# Substitutions in a minibinder against a polymerase nucleotidyl transferase domain

The binder covered a surface of the polymerase nucleotidyl transferase domain-containing protein where strands and flanking helices formed a hydrophobic patch, bordered by an acidic loop and a pair of serines.

Target sequence: MTIMATFVEEREAHREARREKLSIALEEIIELLKGMGALRVVVFGSFVAGRLRRWSDLDILAVMPPSRSGGEWFRLVNDAVDTDVPADILTFTPEELESARERSSFVRHALRTGRVVHG

Starting binder sequence: HLSKREWKAMQRRIDRAATQLLNENPARAREVVAELDGKAHRGELDAEGSYYFSYLFNYLFEYEAQ

This is the structural model for those sequences.
């Protein structure tokens, strides 16, 4: 009984540590994007779906100022991110997001199911 | 399950491959994005595929702004 309880407690602690790690990384990324002038930040994918037993990427969509293209923002953001978890961060200007919404079922799904965490 | 080092190494490999495709054959890059879009929506891409899709997708709008 004591050995069994310890094993279960260790498994739960590992799950909680992983969830905490994802949450900390998300907070860091949101703060980074806000500092770069992000107009809106949306989290989507497995993190929003609550699949903590599957270790998935953080999936983030950021709307950025039109001072740079979405591609330029993508490089800057991905070079600056320094977290312990894989994160997939898409970056669009407002006009690019409108175009992407018209052309991409992936983007429409992400916006429909995602959670706005800034903006 | 990729470590931080493995993830960063994967990103560098994909950066090179995606940049090469965009420079050498942007029409093919558009076809690849269209093919991956459905898989991305259905959750069928792994970590590498997801990053590759995101890279191409974010840069492709620059080429379409012509």
């Amino acid at each position: 009984m004591t050995i069994m309880a310890t094993f279960v407690e260790e498994r739960e602690a590992h799950r909680e540590a992983r969830r905490e790690k994802l949450s900390i990384a998300l907070e860091e990324i949101i703060e980074l994007l806000k500092g770069m002038g992000a107009l809106r930040v949306v989290v989507f994918g497995s993190f929003v779906a609550g699949r903590l037993r599957r270790w998935s990427d953080l999936d983030i969509l950021a709307v950025m100022p039109p001072s740079r293209s979405g591609g330029e923002w993508f490089r800057l953001v991905n070079d600056a991110v320094d977290t312990d978890v894989p994160a997939d961060i898409l970056t669009f200007t407002p006009e690019e997001l409108e175009s992407a919404r018209e052309r991409s079922s992936f983007v429409r799904h992400a916006l429909r199911t995602g959670r706005v965490v800034h903006g | 399950h990729l470590s931080k080092r493995e993830w960063k190494a994967m990103q560098r490999r994909i950066d090179r491959a995606a940049t090469q495709l965009l420079n050498e054959n942007p029409a093919r890059a558009r076809e690849v994005v269209a093919e991956l879009d459905g898989k991305a929506h259905r959750g069928e891409l792994d970590a590498e595929g997801s990053y590759y899709f995101s890279y191409l997708f974010n840069y492709l709008f620059e080429y379409e702004a012509q």

Helix 3 of the 66-residue binder lay across target Phe74, Leu90 and Phe92. Helix 2 met target Ser104, Ser105 and Phe106, and helix 1 reached the loop around target Asp82. All structures and effects described here were computed predictions, plausible but not verified by experiment. Each mutant was compared with the baseline, the best design up to that point.

## Helix 3 and the adjoining face of helix 2

In S50H+N58W, binder Ser50 had only grazed target Asp88, while Asn58 had packed against target Phe74 and Leu90 and hydrogen-bonded to Gly71 and Thr91. The pair was predicted to destabilize the complex. His50 reached target Phe106, and Trp58 spread from target Gly70 to Glu96 but kept only the hydrogen bond to the Thr91 backbone. The added bulk may have fitted poorly, although neither substitution was tested alone.

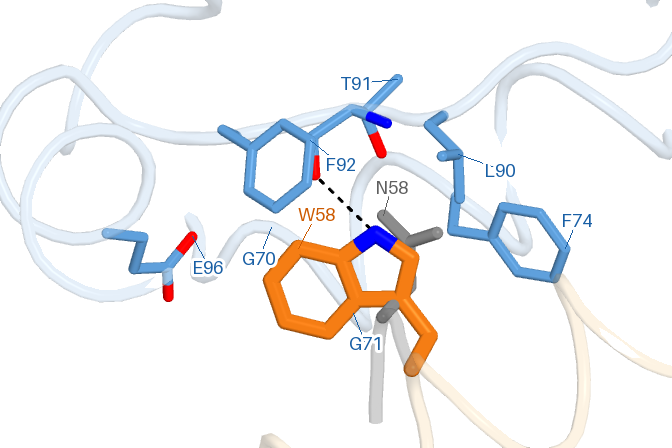
N58W near target Phe74, Thr91 and Phe92, with the old side chain in gray, the new in orange and target residues in blue. Here and below, any dashes link polar atoms that lie close in one sampled model; the text counts only contacts that most of the models share.

A40K+F57M replaced an alanine resting on target Phe106 and a ring lodged among target Phe92, Ala100, Ser104 and Val107. Predicted stability was essentially unchanged, and the starting design remained the baseline. Lys40 formed salt bridges with target Asp59 and Asp88, whereas Met57 touched only target Leu90 and Phe92. An electrostatic gain may have offset lost packing.

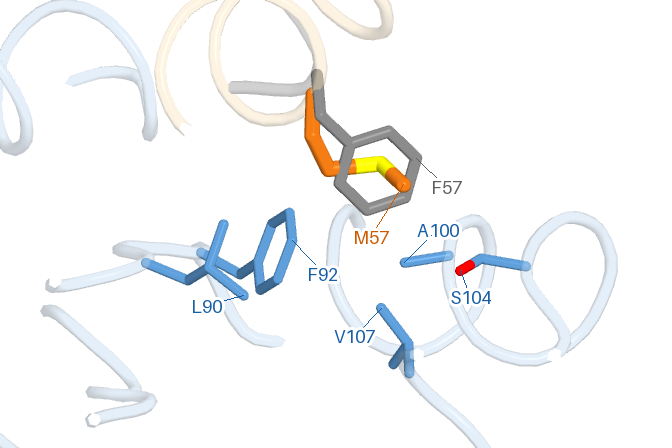
F57M among target Leu90, Phe92, Ala100 and Val107.

N58H+F61Q altered the asparagine bonded to target Thr91 and a phenylalanine lying against target Phe92, Glu96, Ser99 and Ala100. This mutant was predicted to stabilize the complex and became the baseline. His58 retained contact with target Phe74, Leu90 and the Thr91 backbone, while Gln61 met target Glu96 and hydrogen-bonded to Arg103. An amide, able to donate and accept hydrogen bonds, plausibly suited this charged rim.

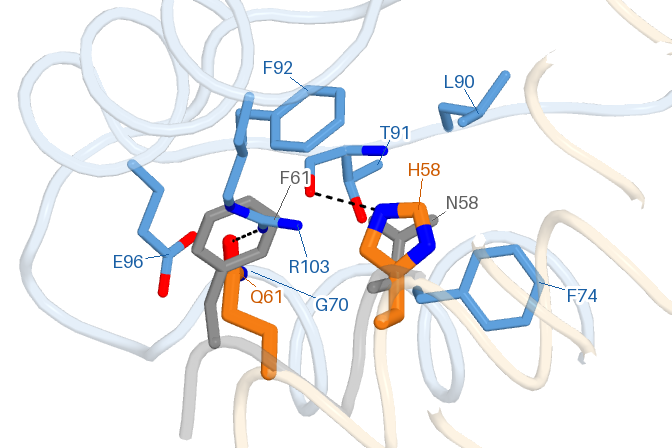
N58H+F61Q with target Phe74, Thr91, Glu96 and Arg103.

D37Y+Q61Y put tyrosines in place of that glutamine and of binder Asp37, which had hydrogen-bonded to target Ser104 and Ser105. A large destabilization was predicted. The mutant could not be placed reliably on the target, so its contacts were unknown, but losing the compact carboxylate at the serines was one possible cause.

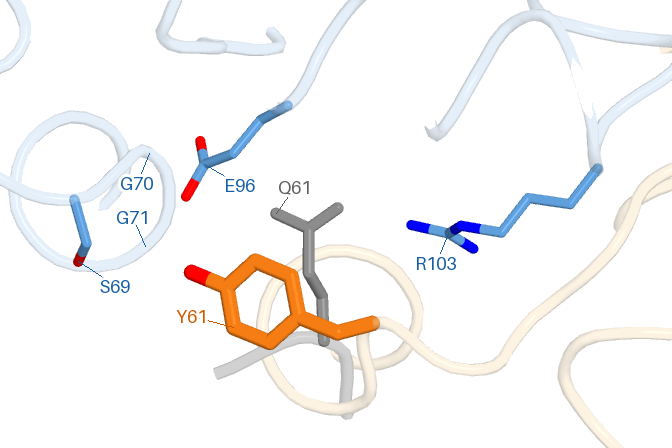
Q61Y, laid onto the earlier design's pose, near target Glu96 and Arg103.

In H41Y+Q61R, binder His41 had hydrogen-bonded to target Ser105 and touched Phe106 and His109, and Gln61 had spanned target Glu96 and Arg103. These substitutions were predicted to destabilize the complex. Tyr41 kept the packing without the hydrogen bond, and Arg61 paired with target Glu96 but gave up Arg103. The new salt bridge apparently did not repay those losses.

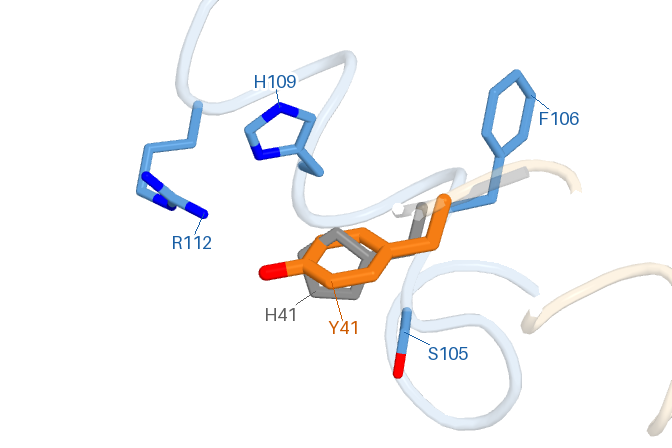
H41Y beside target Ser105, Phe106 and His109.

## Helix 1 and the helix 2 contacts

H1P+N23A changed the binder's first residue, which lay against target Trp55, and an asparagine with no steady target contact. It was predicted to stabilize the complex greatly, and both substitutions were carried forward. Pro1 still touched target Trp55. Elsewhere, binder Trp7 gained contact with target Val85, Gln11 bonded to target Asn78, and Tyr51 bonded to the target Ala87 backbone. Contacts at the substituted positions did not explain the gain, though alanine's helical preference may have steadied helix 1.

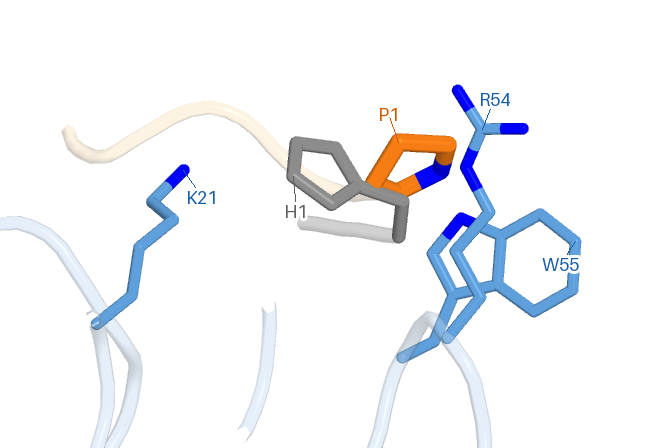
H1P near target Lys21, Arg54 and Trp55.

Q11Y+D37Q replaced the binder's hydrogen-bond partner for target Asn78 and the aspartate bonded to target Ser104, Ser105 and the Phe106 backbone. The prediction was a strongly destabilized complex, with no dependable binding arrangement. Both mutants lacking Asp37 had thus behaved alike, suggesting that its carboxylate mattered, although each carried a second substitution.

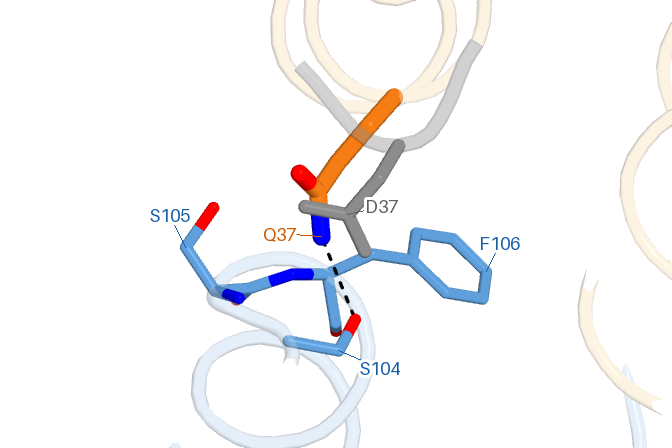
D37Q beside target Ser104, Ser105 and Phe106.

Q11K+A40V changed the same glutamine at target Asn78, together with the alanine on target Phe106. Destabilization was predicted. Both new residues kept those contacts, but binder Lys8 traded its bonds to the target backbone for a salt bridge with Asp82, and binder His41 lost its bond to target Ser105. The cost may therefore have arisen at neighboring positions.

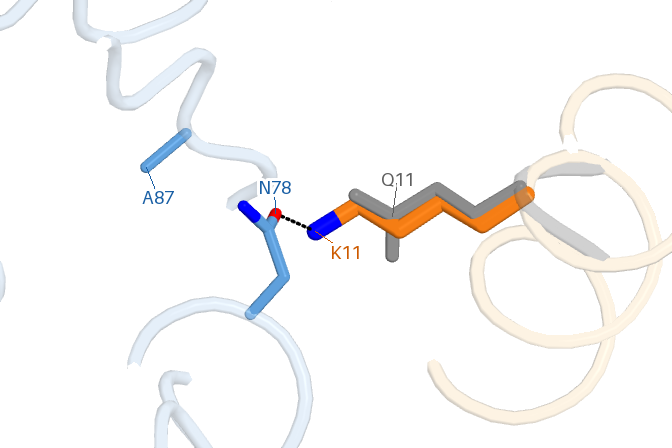
Q11K near target Asn78 and Ala87.

## The central strands and their charged rim

In S54W+Q61H, binder Ser54 had touched target Phe74 and hydrogen-bonded to Asp88, while Gln61 had bonded to target Glu96. The mutant was predicted to destabilize the complex severely. Trp54 lay against target Leu90 and Phe106 without the Asp88 bond, His61 made no steady contact, and binder Tyr51 left target Ala87. An indole may have been too large for the serine's place.

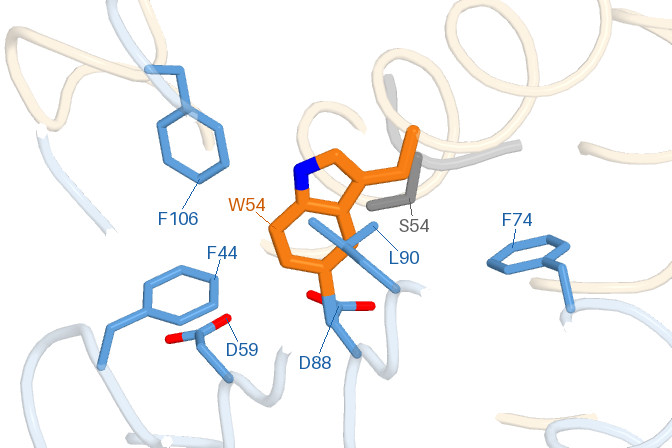
S54W among target Phe74, Asp88, Leu90 and Phe106.

Y51F+E62D removed a hydroxyl from the tyrosine bonded to the target Ala87 backbone and shortened a glutamate paired with target Arg75. Together they were predicted to stabilize the complex, giving a new baseline. Phe51 packed along target Pro86, Ala87 and Asp88. Asp62 hydrogen-bonded to target Ser69 and touched Gly71, although it approached the like-charged Glu96. The new packing and hydrogen bond presumably outweighed the polar contacts surrendered.

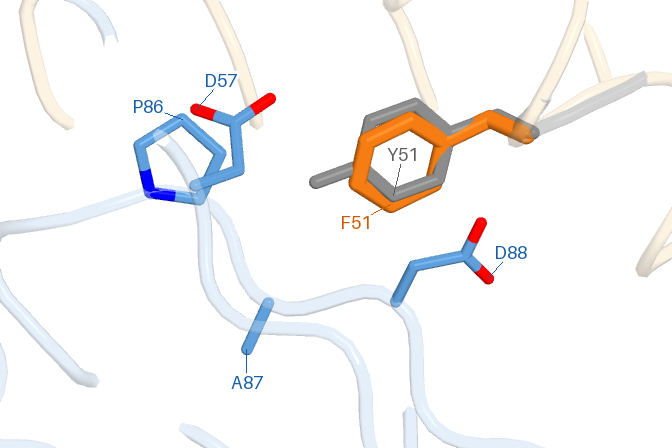
Y51F beside target Pro86, Ala87 and Asp88.

P1K+Q61L exchanged a proline that now only brushed target Trp55 and the glutamine bonded to target Glu96 and Arg103. A less stable complex was predicted. Lys1 found no steady partner, and Leu61 touched target Phe92, Ser99 and Arg103 without hydrogen bonds. This was consistent with a preference for glutamine at the rim, though the loss of proline could also have contributed.

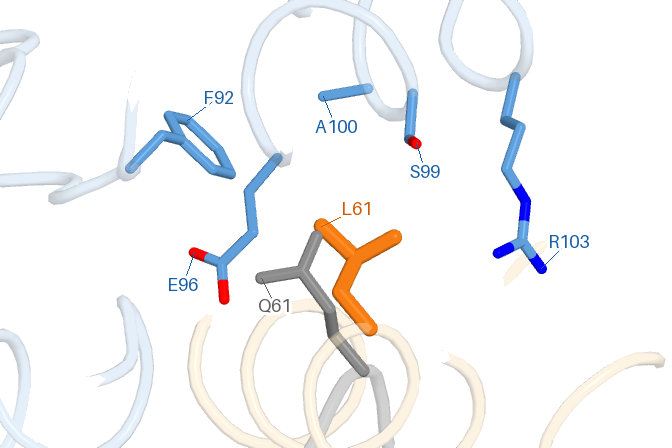
Q61L near target Phe92, Glu96, Ser99 and Arg103.

S50T+F53W enlarged a serine at the fringe of target Asp88 and a phenylalanine resting on target Phe106. The predicted effect was neutral, so neither was kept. Thr50 reached target Phe106 and Trp53 added target Leu90 and Val107, but binder His41 lost its contact with that phenylalanine. Packing seemed to have been redistributed rather than improved.

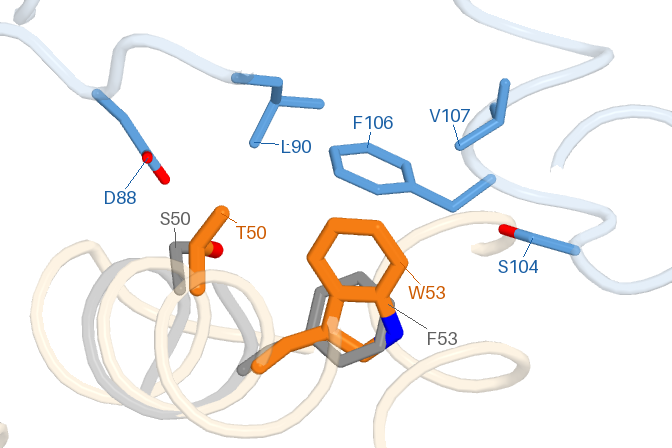
S50T+F53W with target Asp88, Leu90, Phe106 and Val107.

## Acidic and aromatic patches of the target

Q11E+A40E placed carboxylates where binder Gln11 had bonded to target Asn78 and Ala40 had met target Phe106. This was predicted to destabilize the complex. Glu11 held no steady contact, and Glu40 sat close to target Asp59 and Asp88. Charge repulsion was a likely contributor, since lysine had been tolerated at position 40.

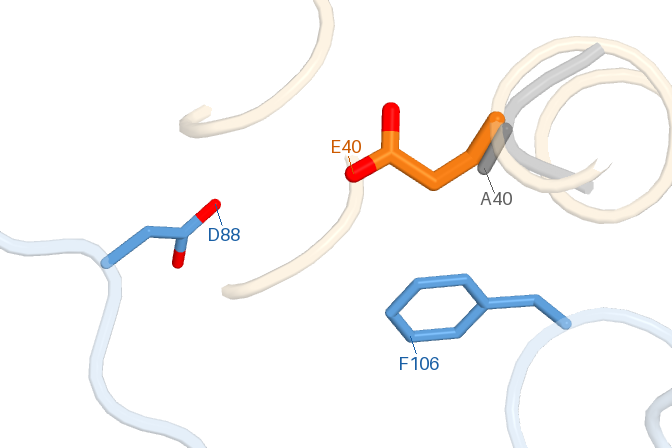
A40E beside target Asp88 and Phe106.

In F57H+Y59F, binder Phe57 had packed against target Phe92, Ala100 and Ser104, and Tyr59 against target Arg75. The complex was predicted to be greatly destabilized. Phe59 preserved its contact, but His57 retained only target Phe92, and binder Gln61 lost its bond to target Arg103. The smaller, polar ring probably suited this largely hydrophobic site less well than phenylalanine or methionine.

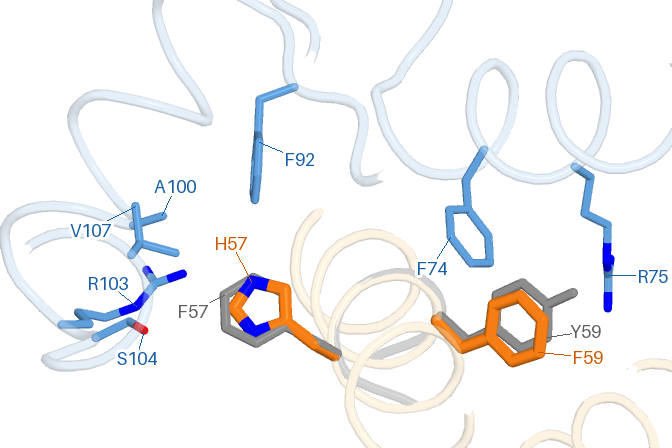
F57H+Y59F with target Arg75, Phe92, Ala100 and Ser104.

K4R+H41E replaced a lysine salt-bridged to target Asp82 and Asp84 and the histidine spanning target Ser105, Phe106 and His109. Predicted stability hardly moved, and the baseline stood. Arg4 kept both salt bridges, while Glu41 touched only target Ser105. Either the histidine's wider contacts were dispensable, or gains elsewhere, including new bonds from binder Trp7 and Asp37 to the target backbone, compensated.

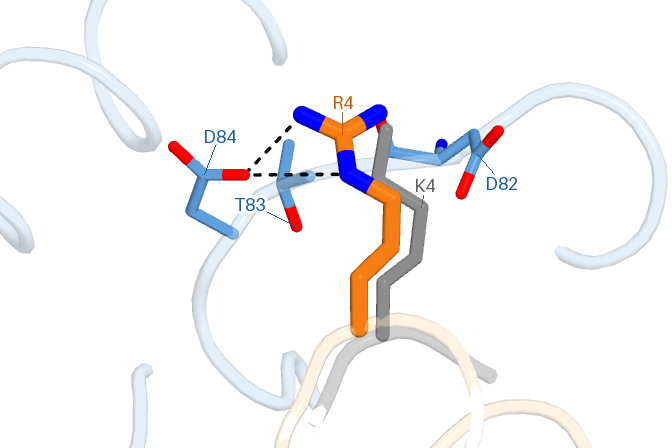
K4R beside target Asp82, Thr83 and Asp84.

F51L+F53M removed two binder rings, one lying along target Pro86, Ala87 and Asp88 and the other on target Phe106. The exchange was predicted to destabilize the complex. Met53 still reached target Phe106, but Leu51 touched only target Asp88, and binder Lys4 and Trp7 lost some of their hold on the acidic loop. Leucine perhaps covered this stretch less well than a flat ring.

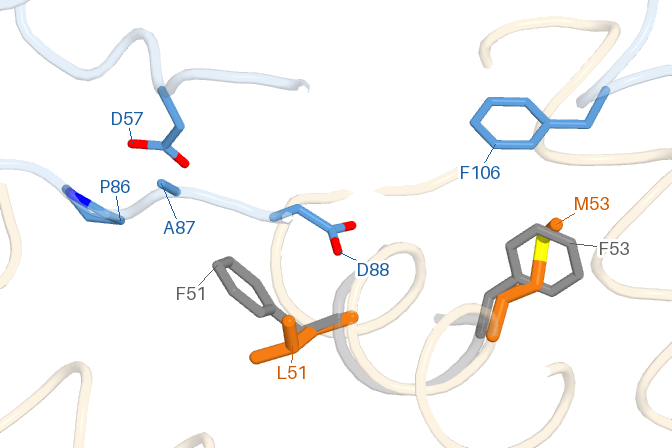
F51L+F53M with target Pro86, Ala87, Asp88 and Phe106.

## The interface as a whole

The best design carried H1P+N23A+Y51F+N58H+F61Q+E62D. It was predicted to form a far more stable complex than the starting binder, and its interface was modelled with confidence.

Final binder sequence: PLSKREWKAMQRRIDRAATQLLAENPARAREVVAELDGKAHRGELDAEGSFYFSYLFHYLQDYEAQ

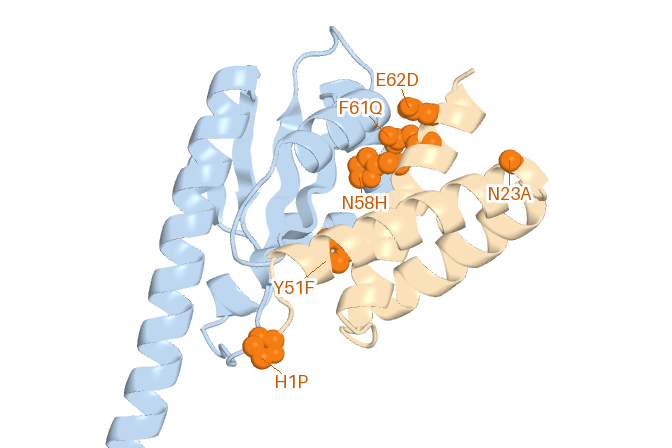
The final complex, with the target in pale blue, the binder in pale orange and side chains that differ from the start as orange spheres.

Because substitutions came in pairs, preferences at single positions remained inferences. On binder helix 3, the predictions favored Phe57 against target Phe92, Phe51 along target Pro86 to Asp88, and an aromatic residue at position 53 on target Phe106. Around these they favored modestly sized polar residues: Ser54 at target Asp88, His58 at target Thr91, Gln61 between target Glu96 and Arg103, and Asp62 at target Ser69.

On the flanks, they favored binder Asp37 at the target's serine pair, Gln11 at target Asn78, and Pro1 together with Ala23. Either lysine or arginine at position 4 appeared to suit the acidic loop. The predictions argued against tryptophan at binder positions 54 and 58, a polar ring at 57, negative charge at 40, and replacement of Asp37 or Gln61.